Target, the transcription regulator AsnC/Lrp ligand binding domain-containing protein from Raineyella: MVGTAEAGATQVAAAQVEAYVLVQTEVGRSEEVTAAIRSIAGVVHADGVTGPYDVIVRAHATDMMALGRLIRAVQEVDGIARTVTCPVMAE

Starting antibody Fv, with heavy (HC) and light (LC) chains each numbered sequentially: VH: QVQLVQSGAEVKKPGASVKVSCKAFGYTFTNYDIHWVRQAPGQGLEWVGWINISKGKKNYAQKFQGRVTMTRDTSISTAYMELSRLRSDDTAVYYCARYDFLFNSLDIWGQGTMVTVSS VL: DIQMTQSPSSVSASVGDRVTIACRASESVMFLLNWYQQRPGKAPQLLIYAAKKLHSGVPSRFSGSGSGTDFTLTINSLQPEDFATYYCQQDFLDSWTFGGGTKLEIK

The predicted pose of the binder on its target:
Amino acid sequence: MVGTAEAGATQVAAAQVEAYVLVQTEVGRSEEVTAAIRSIAGVVHADGVTGPYDVIVRAHATDMMALGRLIRAVQEVDGIARTVTCPVMAE
Amino acid sequence: QVQLVQSGAEVKKPGASVKVSCKAFGYTFTNYDIHWVRQAPGQGLEWVGWINISKGKKNYAQKFQGRVTMTRDTSISTAYMELSRLRSDDTAVYYCARYDFLFNSLDIWGQGTMVTVSS
Amino acid sequence: DIQMTQSPSSVSASVGDRVTIACRASESVMFLLNWYQQRPGKAPQLLIYAAKKLHSGVPSRFSGSGSGTDFTLTINSLQPEDFATYYCQQDFLDSWTFGGGTKLEIK
Repeated sequence: MVGTAEAGATQVAAAQVEAYVLVQTEVGRSEEVTAAIRSIAGVVHADGVTGPYDVIVRAHATDMMALGRLIRAVQEVDGIARTVTCPVMAE
Repeated sequence: QVQLVQSGAEVKKPGASVKVSCKAFGYTFTNYDIHWVRQAPGQGLEWVGWINISKGKKNYAQKFQGRVTMTRDTSISTAYMELSRLRSDDTAVYYCARYDFLFNSLDIWGQGTMVTVSS
Repeated sequence: DIQMTQSPSSVSASVGDRVTIACRASESVMFLLNWYQQRPGKAPQLLIYAAKKLHSGVPSRFSGSGSGTDFTLTINSLQPEDFATYYCQQDFLDSWTFGGGTKLEIK
């Protein structure tokens, strides 16, 4: 019943919840942290950036609880100094 | 019910140490940080530090470096803050609070523990 | 450390009034600014996160605004339970500093 009940939305690109995660890394570890984050299930992409944060992550999950677990997994990557979670607003 | 319950009030002499406990109920303790915040009588809130419960990483306000130690025991869902070489100006209510990474805020607070330092 | 300055330090108001409380950061904290309410003799409680987002269960008469260095908390149509002290707090850097507080007293 899964595909039929949510056919168009869940099959293509329907994300139930999404977030950006802003990441500060320890000095000199931005590239290794970016690579590690990309391997986490639910991370859509992660990019090294300039500015007050070093990596911007886009992530998605089926619900807020799953998003919380994903953010936790990101935060536990070695070399991260700090994360800030920015849930995407539905509009 | 999600809550943080702290140990009872303490009276200490200058030079002593105090260890305050903070027990978590109703949530997965290892998924959050615990922050410690104090409030001297009639004064505002002052951040002391945090501890990451899962990995034990800590960060202390510079003012408390060398005098504060934050620990946790995950088997009993309890965080601790120990402050040594107490002075009279350490007299305050000490709060623990849960940090929610999803909303970047201190969303659940303990009831506070009064620590009085007097001769 | 980022210094957080609140003004005024106290304000007297009546039930039904509109009150605005200001918070200024010594350097930009982007939108990473929280507001807490502390009733007399009680622990603080989260009101607003990310400058303007209401925490679950917070009445809609509370609102937050601002970004960067200048932030405000507004309380529309004050209720008896709103007489408390309000603290802003930055969550941008690893120092988690609070403003000095604004005591809201009944007139």

All structures and outcomes here are computed, and none has been confirmed by experiment.

## Candidate 1

The mutations are HC S54->E + HC K57->S, both in CDR-H2. HC S54 hydrogen-bonds to target E76, and HC K57 grazes target E26 and I80.

Predicted affinity is lower than for the starting Fv, which remains the working design. The complex cannot be modelled reliably, so the new contacts are unknown. A glutamate placed beside target E76 plausibly turns a hydrogen bond into charge repulsion.

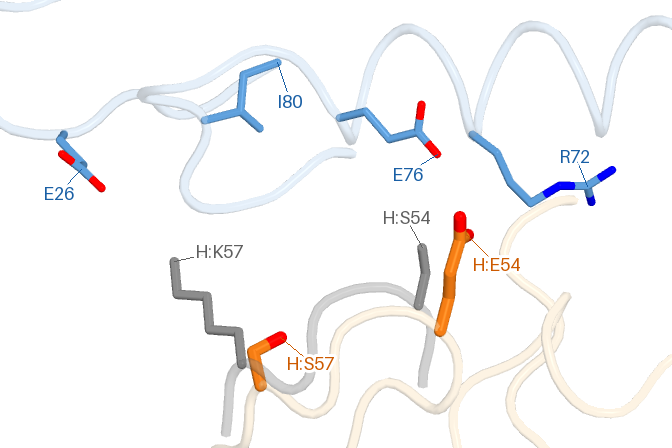
HC S54->E + HC K57->S near target E26 and E76, with old side chains gray, new ones orange and target residues blue. In every panel, a dashed line is a polar contact in that particular model; the discussion ignores those that don't recur across predictions.

## Candidate 2

In HC N52->D + HC S54->G + LC D94->E, the serine is again the partner of target E76. HC N52 only brushes target Q75, as LC D94 does target R82.

Following these mutations, the target is expected to be bound less well than by the working design. No dependable binding geometry emerges. Glycine lacks the hydroxyl that reached target E76, which may contribute, but the three effects cannot be separated.

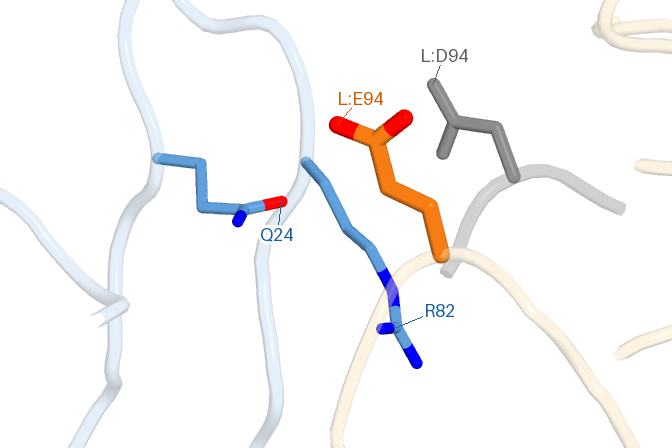
LC D94->E beside target Q24 and R82.

## Candidate 3

HC F101->D + LC F92->Y changes two aromatic contacts. HC F101 rests against target Q75 and makes a backbone hydrogen bond to target T85, while LC F92 lies on target P52 and Y53.

With this pair present, modelled binding appears diminished, and the working design stands. The placement of the Fv is uncertain. Either the new charge or the extra hydroxyl could be hard to accommodate, and there are no reliable contacts to tell which.

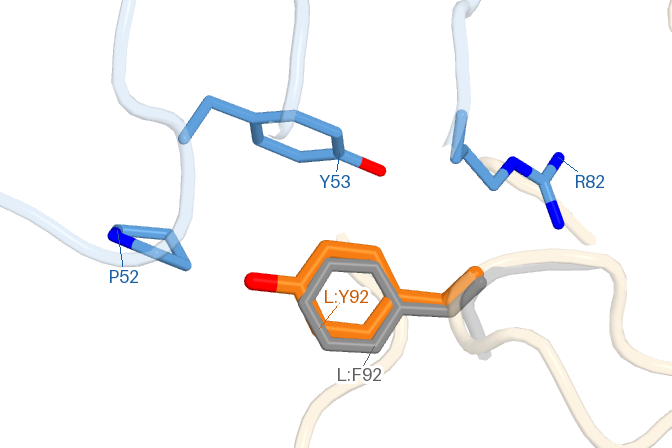
LC F92->Y, overlaid on the earlier design's pose, with target P52, Y53 and R82.

## Candidate 4

The mutations are HC N31->H + LC D91->V. HC N31 scarcely reaches target R72. LC D91 holds target R82 through both a salt bridge and a backbone hydrogen bond.

This variant is a better predicted binder and becomes the working design. HC H31 now packs against target R72. LC V91 keeps the backbone bond without the salt bridge, and HC K55 loses a hydrogen bond to the backbone of target E76. The gain may come from the histidine ring offering the arginine more surface, from no longer having to strip water from an aspartate, or both.

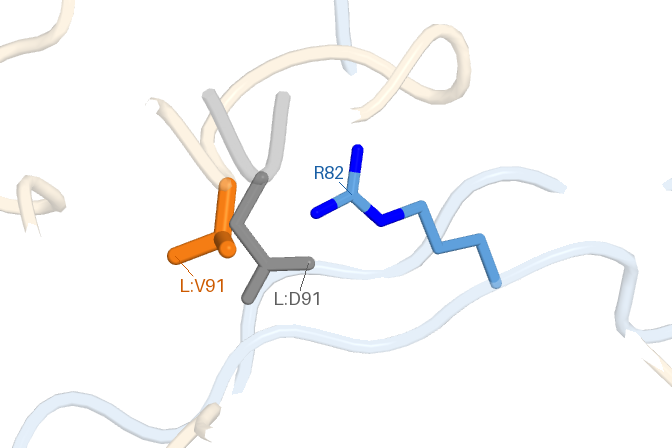
LC D91->V next to target R82.

## Candidate 5

HC H31->D + HC N104->D introduces two carboxylates. HC H31 leans on target R72, and HC N104 touches target V84 while hydrogen-bonding to the backbone of target T85.

Computed affinity falls below that of the working design, and the pair is dropped. No trustworthy pose is found. If the asparagine donates its hydrogen bond to a backbone carbonyl, aspartate could not replace it. Losing the histidine ring may also cost something.

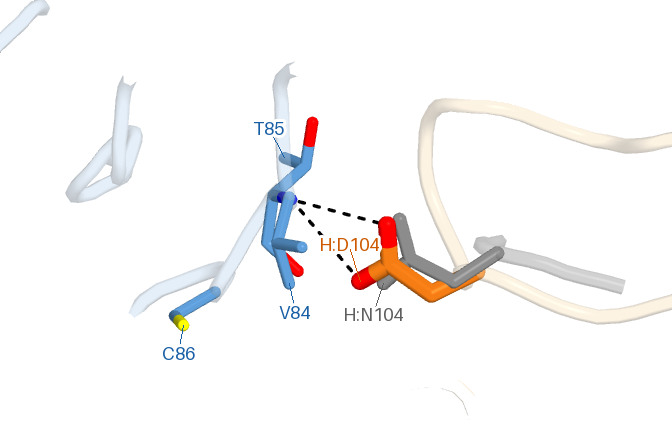
HC N104->D alongside target V84, T85 and C86.

## Candidate 6

Next is LC K53->S + LC W96->L. LC K53 has only marginal contact with target M89, whereas LC W96 packs against target R82.

After these mutations, the target is predicted to be bound more tightly, and both enter the working design. LC S53 has no lasting contact, LC L96 just skims target R82, and HC K57 now settles against target A81. The reduced contact at the mutated sites does not explain the gain, though removing a bulky ring may let the Fv seat differently.

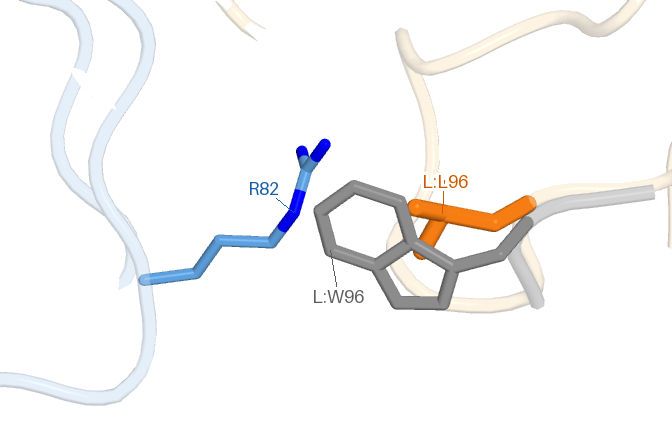
LC W96->L beside target R82.

## Candidate 7

This candidate carries HC K57->Y + HC L102->V + LC V91->E. HC K57 sits on target A81, HC L102 covers the helical target residues M64, L67 and G68, and the LC V91 backbone bonds to target R82.

In their presence, predicted binding appears weaker, so the working design is unchanged. HC Y57 keeps target A81 and adds packing and a hydrogen bond to target E26, while LC E91 adds a salt bridge to target R82. HC V102, however, touches only target I71. Giving up leucine's hydrophobic fit on the helix may outweigh the new polar contacts.

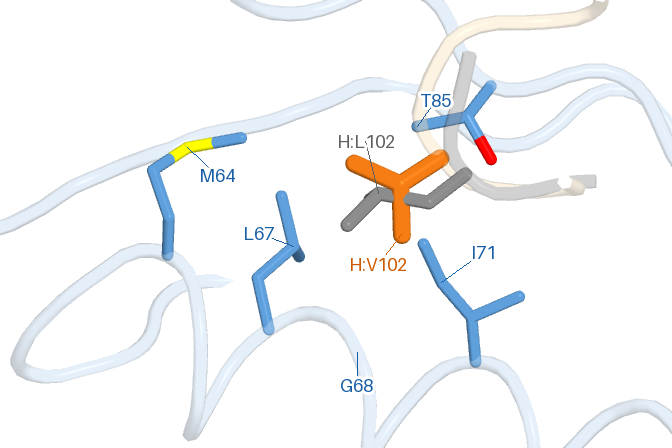
HC L102->V among target M64, L67, G68 and I71.

## Candidate 8

HC F101->D returns, now as HC F101->D + HC L106->S. The phenylalanine lies against target Q75 and bonds through its backbone to target T85. HC L106 has no persistent target contact.

The variant is predicted to be about as good a binder as the working design and is not adopted. HC D101 hydrogen-bonds to target Q75 and keeps the backbone bond. HC K55 loses its bond to the target Q75 backbone, and HC N104 comes off target V84. A polar contact can apparently stand in for the ring here.

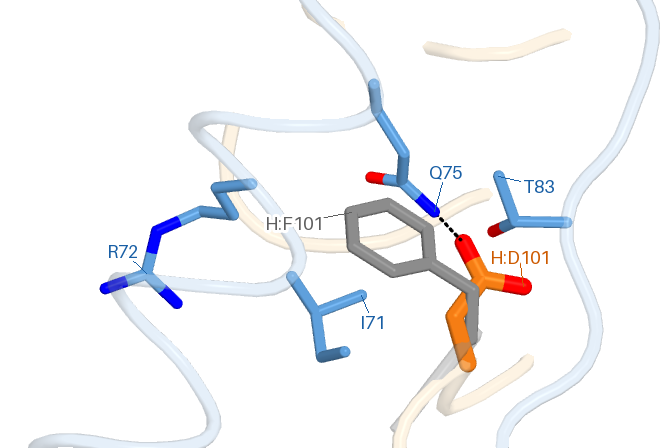
HC F101->D with target I71, R72, Q75 and T83.

## Candidate 9

HC F103->Y + LC L32->P alters two hydrophobic contacts: HC F103 with target M64, and LC L32 with target V84.

Predicted affinity is far lower than for the working design, which is kept. The Fv finds no well-defined position on the target. Proline is a reasonable suspect, since it restricts the backbone and removes an amide hydrogen along with leucine's reach, but it is not tested alone.

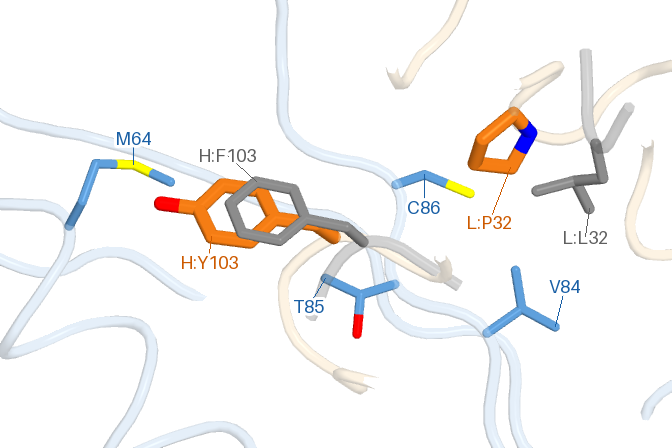
LC L32->P + HC F103->Y near target M64, V84 and C86.

## Candidate 10

In HC F101->T + LC D94->R, the ring on target Q75 is replaced together with an aspartate at the fringe of target Q24 and R82.

Following the change, the target is expected to be held less tightly, and the working design stays. HC T101 packs against and hydrogen-bonds to target Q75, and LC R94 meets target Q24. Elsewhere, HC K55 loses its bonds to the backbone of target Q75 and V77, and LC F92 its backbone bond to target R82. An arginine so near target R82 may unsettle the fit.

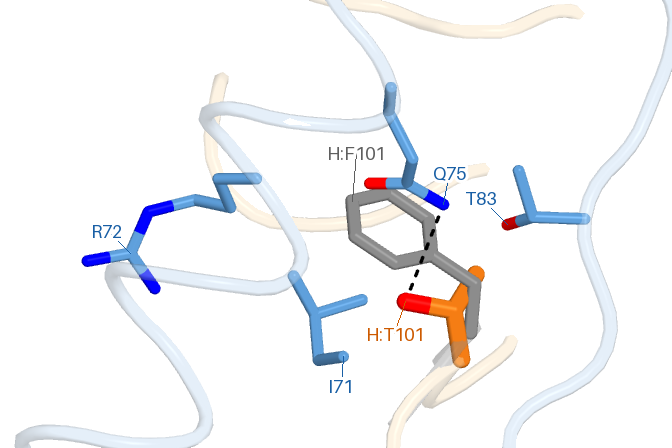
HC F101->T with target I71, R72, Q75 and T83.

## Candidate 11

LC V91->Q + LC F92->M changes neighbours in CDR-L3. Both make backbone hydrogen bonds to target R82. LC F92 makes another to target Y53 and lays its ring on target P52 and Y53.

With these mutations, computed binding appears reduced, and neither is kept. The bonds to target R82 survive, but LC M92 packs only against target P52, and HC K57 leaves target A81. A flexible methionine probably covers this proline and tyrosine loop less well than a flat ring does.

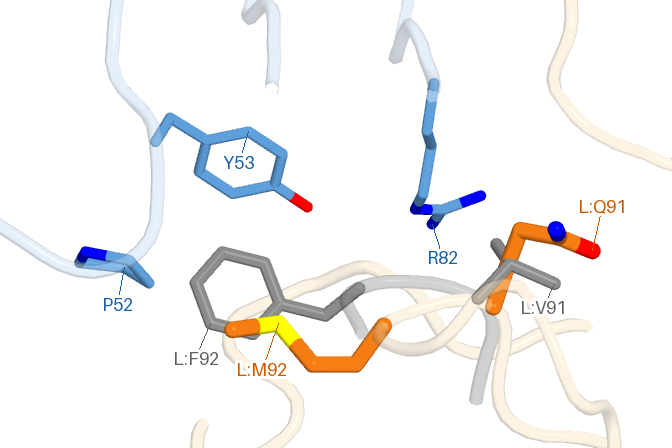
LC V91->Q + LC F92->M facing target P52, Y53 and R82.

## Candidate 12

The mutations are HC N52->R + LC V91->D + LC D94->T. HC N52 lightly touches target Q75, the LC V91 backbone bonds to target R82, and LC D94 grazes target Q24 and R82.

The variant is a poorer predicted binder than the working design and is set aside. HC R52 hydrogen-bonds to target Q75, LC D91 restores the salt bridge to target R82, and LC T94 packs against target A81 and R82. HC K55 trades its bonds to the backbone of target Q75 and V77 for a salt bridge with target E76, and HC K57 loses target A81. The new charge pairs may not repay those losses and their own desolvation.

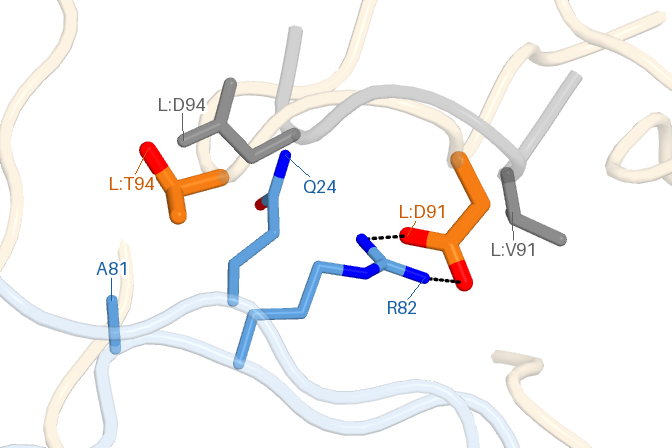
LC V91->D + LC D94->T around target Q24, A81 and R82.

## Candidate 13

HC F101->N + HC F103->Y changes both CDR-H3 phenylalanines, which contact target Q75 and M64 respectively.

Predicted affinity is far higher, making this the working design. HC N101 both packs against and hydrogen-bonds to target Q75, with the backbone bond to target T85 intact. HC Y103 stays on target M64, while HC N104 loses its packing with target V84. A neutral amide seems well matched to glutamine, and tyrosine keeps a ring on methionine while adding a polar edge. Neither mutation can take sole credit.

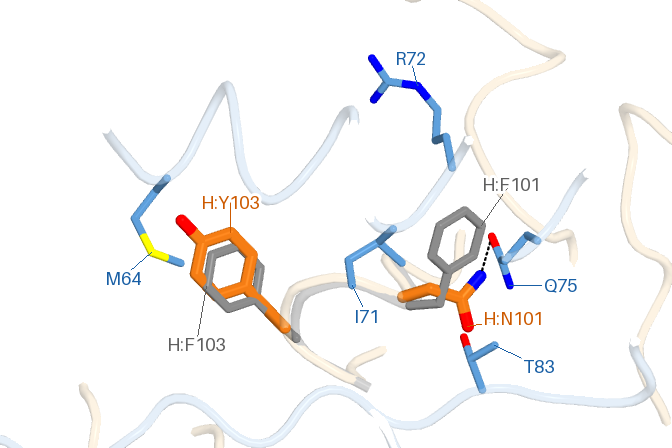
HC F101->N + HC F103->Y with target M64, I71 and Q75.

## Candidate 14

HC N52->R + HC S105->N involves two lightly engaged positions. HC N52 just reaches target Q75, and HC S105 makes no stable target contact.

After this change, the target is predicted to be bound far more weakly, and the working design is retained. HC R52 lies against target Q75, and HC N105 remains out of contact. HC K55 shifts from the backbone of target Q75 and V77 to a salt bridge and backbone bond at target E76. These contacts hardly explain so large a drop, and the larger residue at HC 105 may strain CDR-H3.

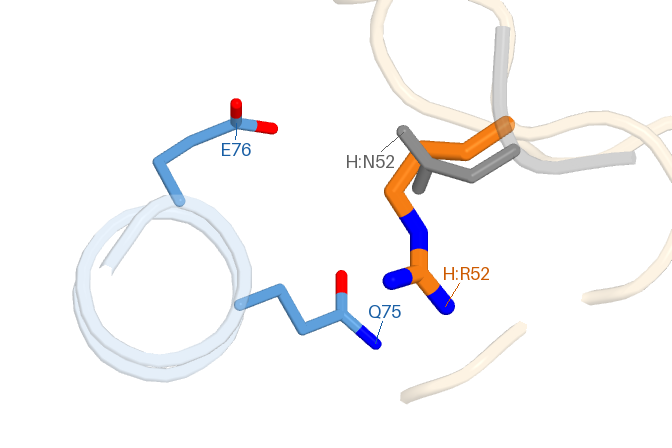
HC N52->R beside target Q75 and E76.

## Candidate 15

This candidate combines HC H31->Y + LC F92->L + LC D94->L. HC H31 rests on target R72. LC F92 packs against target Y53, with backbone bonds to target Y53 and R82, and LC D94 skims target Q24 and R82.

With all three present, modelled binding appears greatly diminished, and none is carried forward. HC Y31 and LC L92 preserve the old contacts, and LC L94 packs against target Q24 and R82. New hydrogen bonds even link HC Y99 and LC L93 to target R82, and HC K55 to target E76. The contacts do not account for the result.

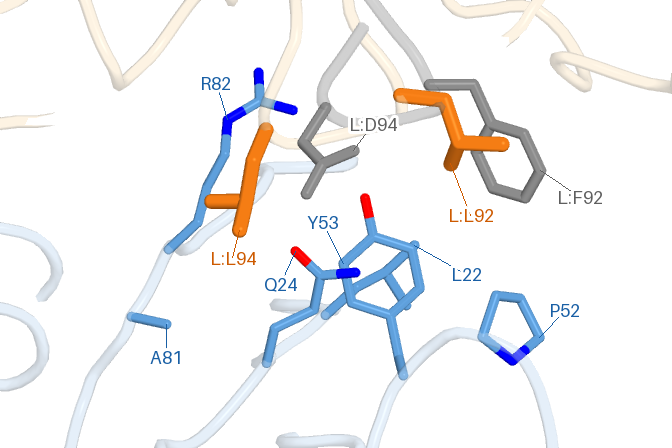
LC F92->L + LC D94->L among target Q24, P52, Y53 and R82.

## Candidate 16

HC L102->F + LC L32->D replaces two leucines. The first covers target M64, L67 and G68, and the second touches target V84.

The variant is a far worse predicted binder than the working design and is discarded. No reliable complex is obtained. Phenylalanine may be too bulky against the helix, and aspartate would put a charge against a nonpolar valine.

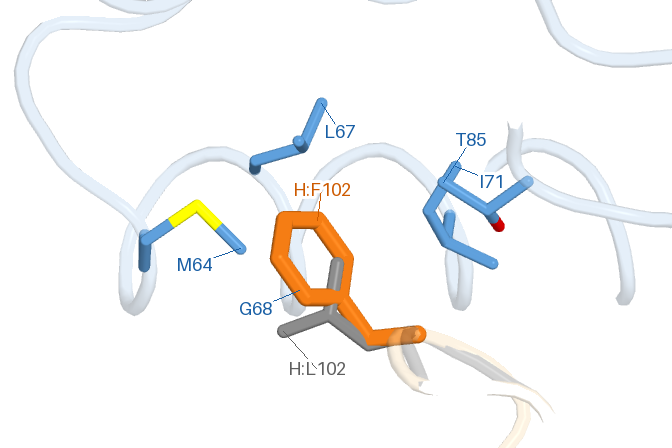
HC L102->F, overlaid on the earlier design's pose, with target M64, L67, G68 and I71.

## Candidate 17

HC N52->R + HC K57->L + HC K58->T lies entirely in CDR-H2. HC N52 brushes target Q75, HC K57 forms a salt bridge with target E26 and packs against target A81, and HC K58 has no consistent contact.

Predicted affinity is higher, and all three join the working design. HC R52 lies along target Q75 and hydrogen-bonds to the backbone of target A81. HC L57 keeps the packing without the salt bridge. LC F92 gains target L22, while HC K55 loses its bond to the target Q75 backbone. The same arginine appears in two unsuccessful candidates, so context seems to matter: removing two nearby lysines may ease repulsion and let it reach the strand.

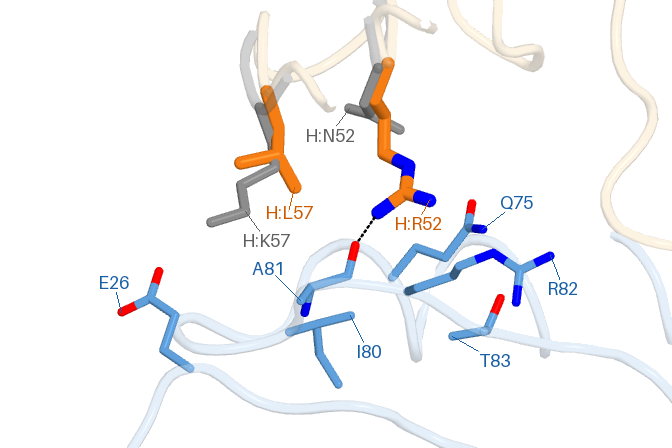
HC N52->R + HC K57->L near target E26, Q75 and A81.

## The resulting design

Candidate 17 is the best overall, with far better predicted binding than the start. It carries HC N31->H + N52->R + K57->L + K58->T + F101->N + F103->Y and LC K53->S + D91->V + W96->L.

Final sequence: VH: QVQLVQSGAEVKKPGASVKVSCKAFGYTFTHYDIHWVRQAPGQGLEWVGWIRISKGLTNYAQKFQGRVTMTRDTSISTAYMELSRLRSDDTAVYYCARYDNLYNSLDIWGQGTMVTVSS VL: DIQMTQSPSSVSASVGDRVTIACRASESVMFLLNWYQQRPGKAPQLLIYAAKSLHSGVPSRFSGSGSGTDFTLTINSLQPEDFATYYCQQVFLDSLTFGGGTKLEIK

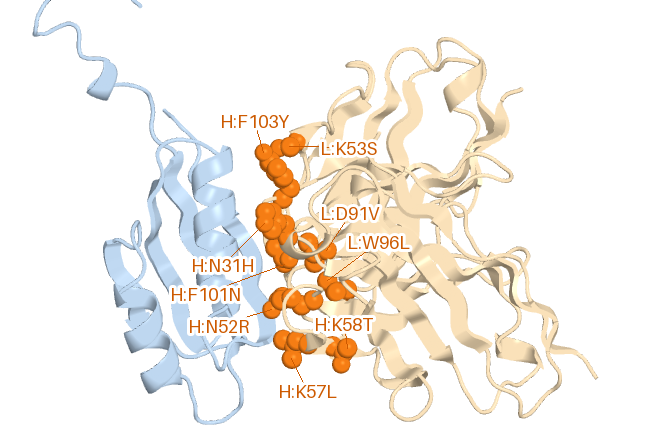
The whole final complex, with the target pale blue, the binder pale orange and side chains that differ from the start as orange spheres.

## What the target wants

The predictions favor hydrophobic contacts framed by hydrogen bonds, many involving backbone atoms. Because mutations always come in groups, each preference is an inference.

CDR-H3 spans the target's helix and strand. It does best with leucine at HC 102 on target M64, L67 and G68, and an aromatic ring at HC 103 on target M64. Neutral amides are favored at HC 101, for target Q75, and at HC 104, for the backbone of target T85.

On the light chain, the favored residues are LC F31 on target C86, LC L32 on target V84, and LC F92 on target L22, P52 and Y53. Target R82 is held by the backbone of LC 91 and 92, with valine preferred at LC 91 and no need for tryptophan at LC 96.

In the other heavy-chain loops, the predictions favor HC H31 on target R72, HC S54 and K55 at target E76, and HC L57 on target A81. HC R52 is favored only in the company of HC L57 and T58.

The predictions argue against acids at HC 54 or HC 104, proline or aspartate at LC 32, resizing HC L102, and replacing LC F92. They also give no reason to chase salt bridges: the best design does without those to target R82 and E26, and several candidates that add contacts are predicted to bind worse.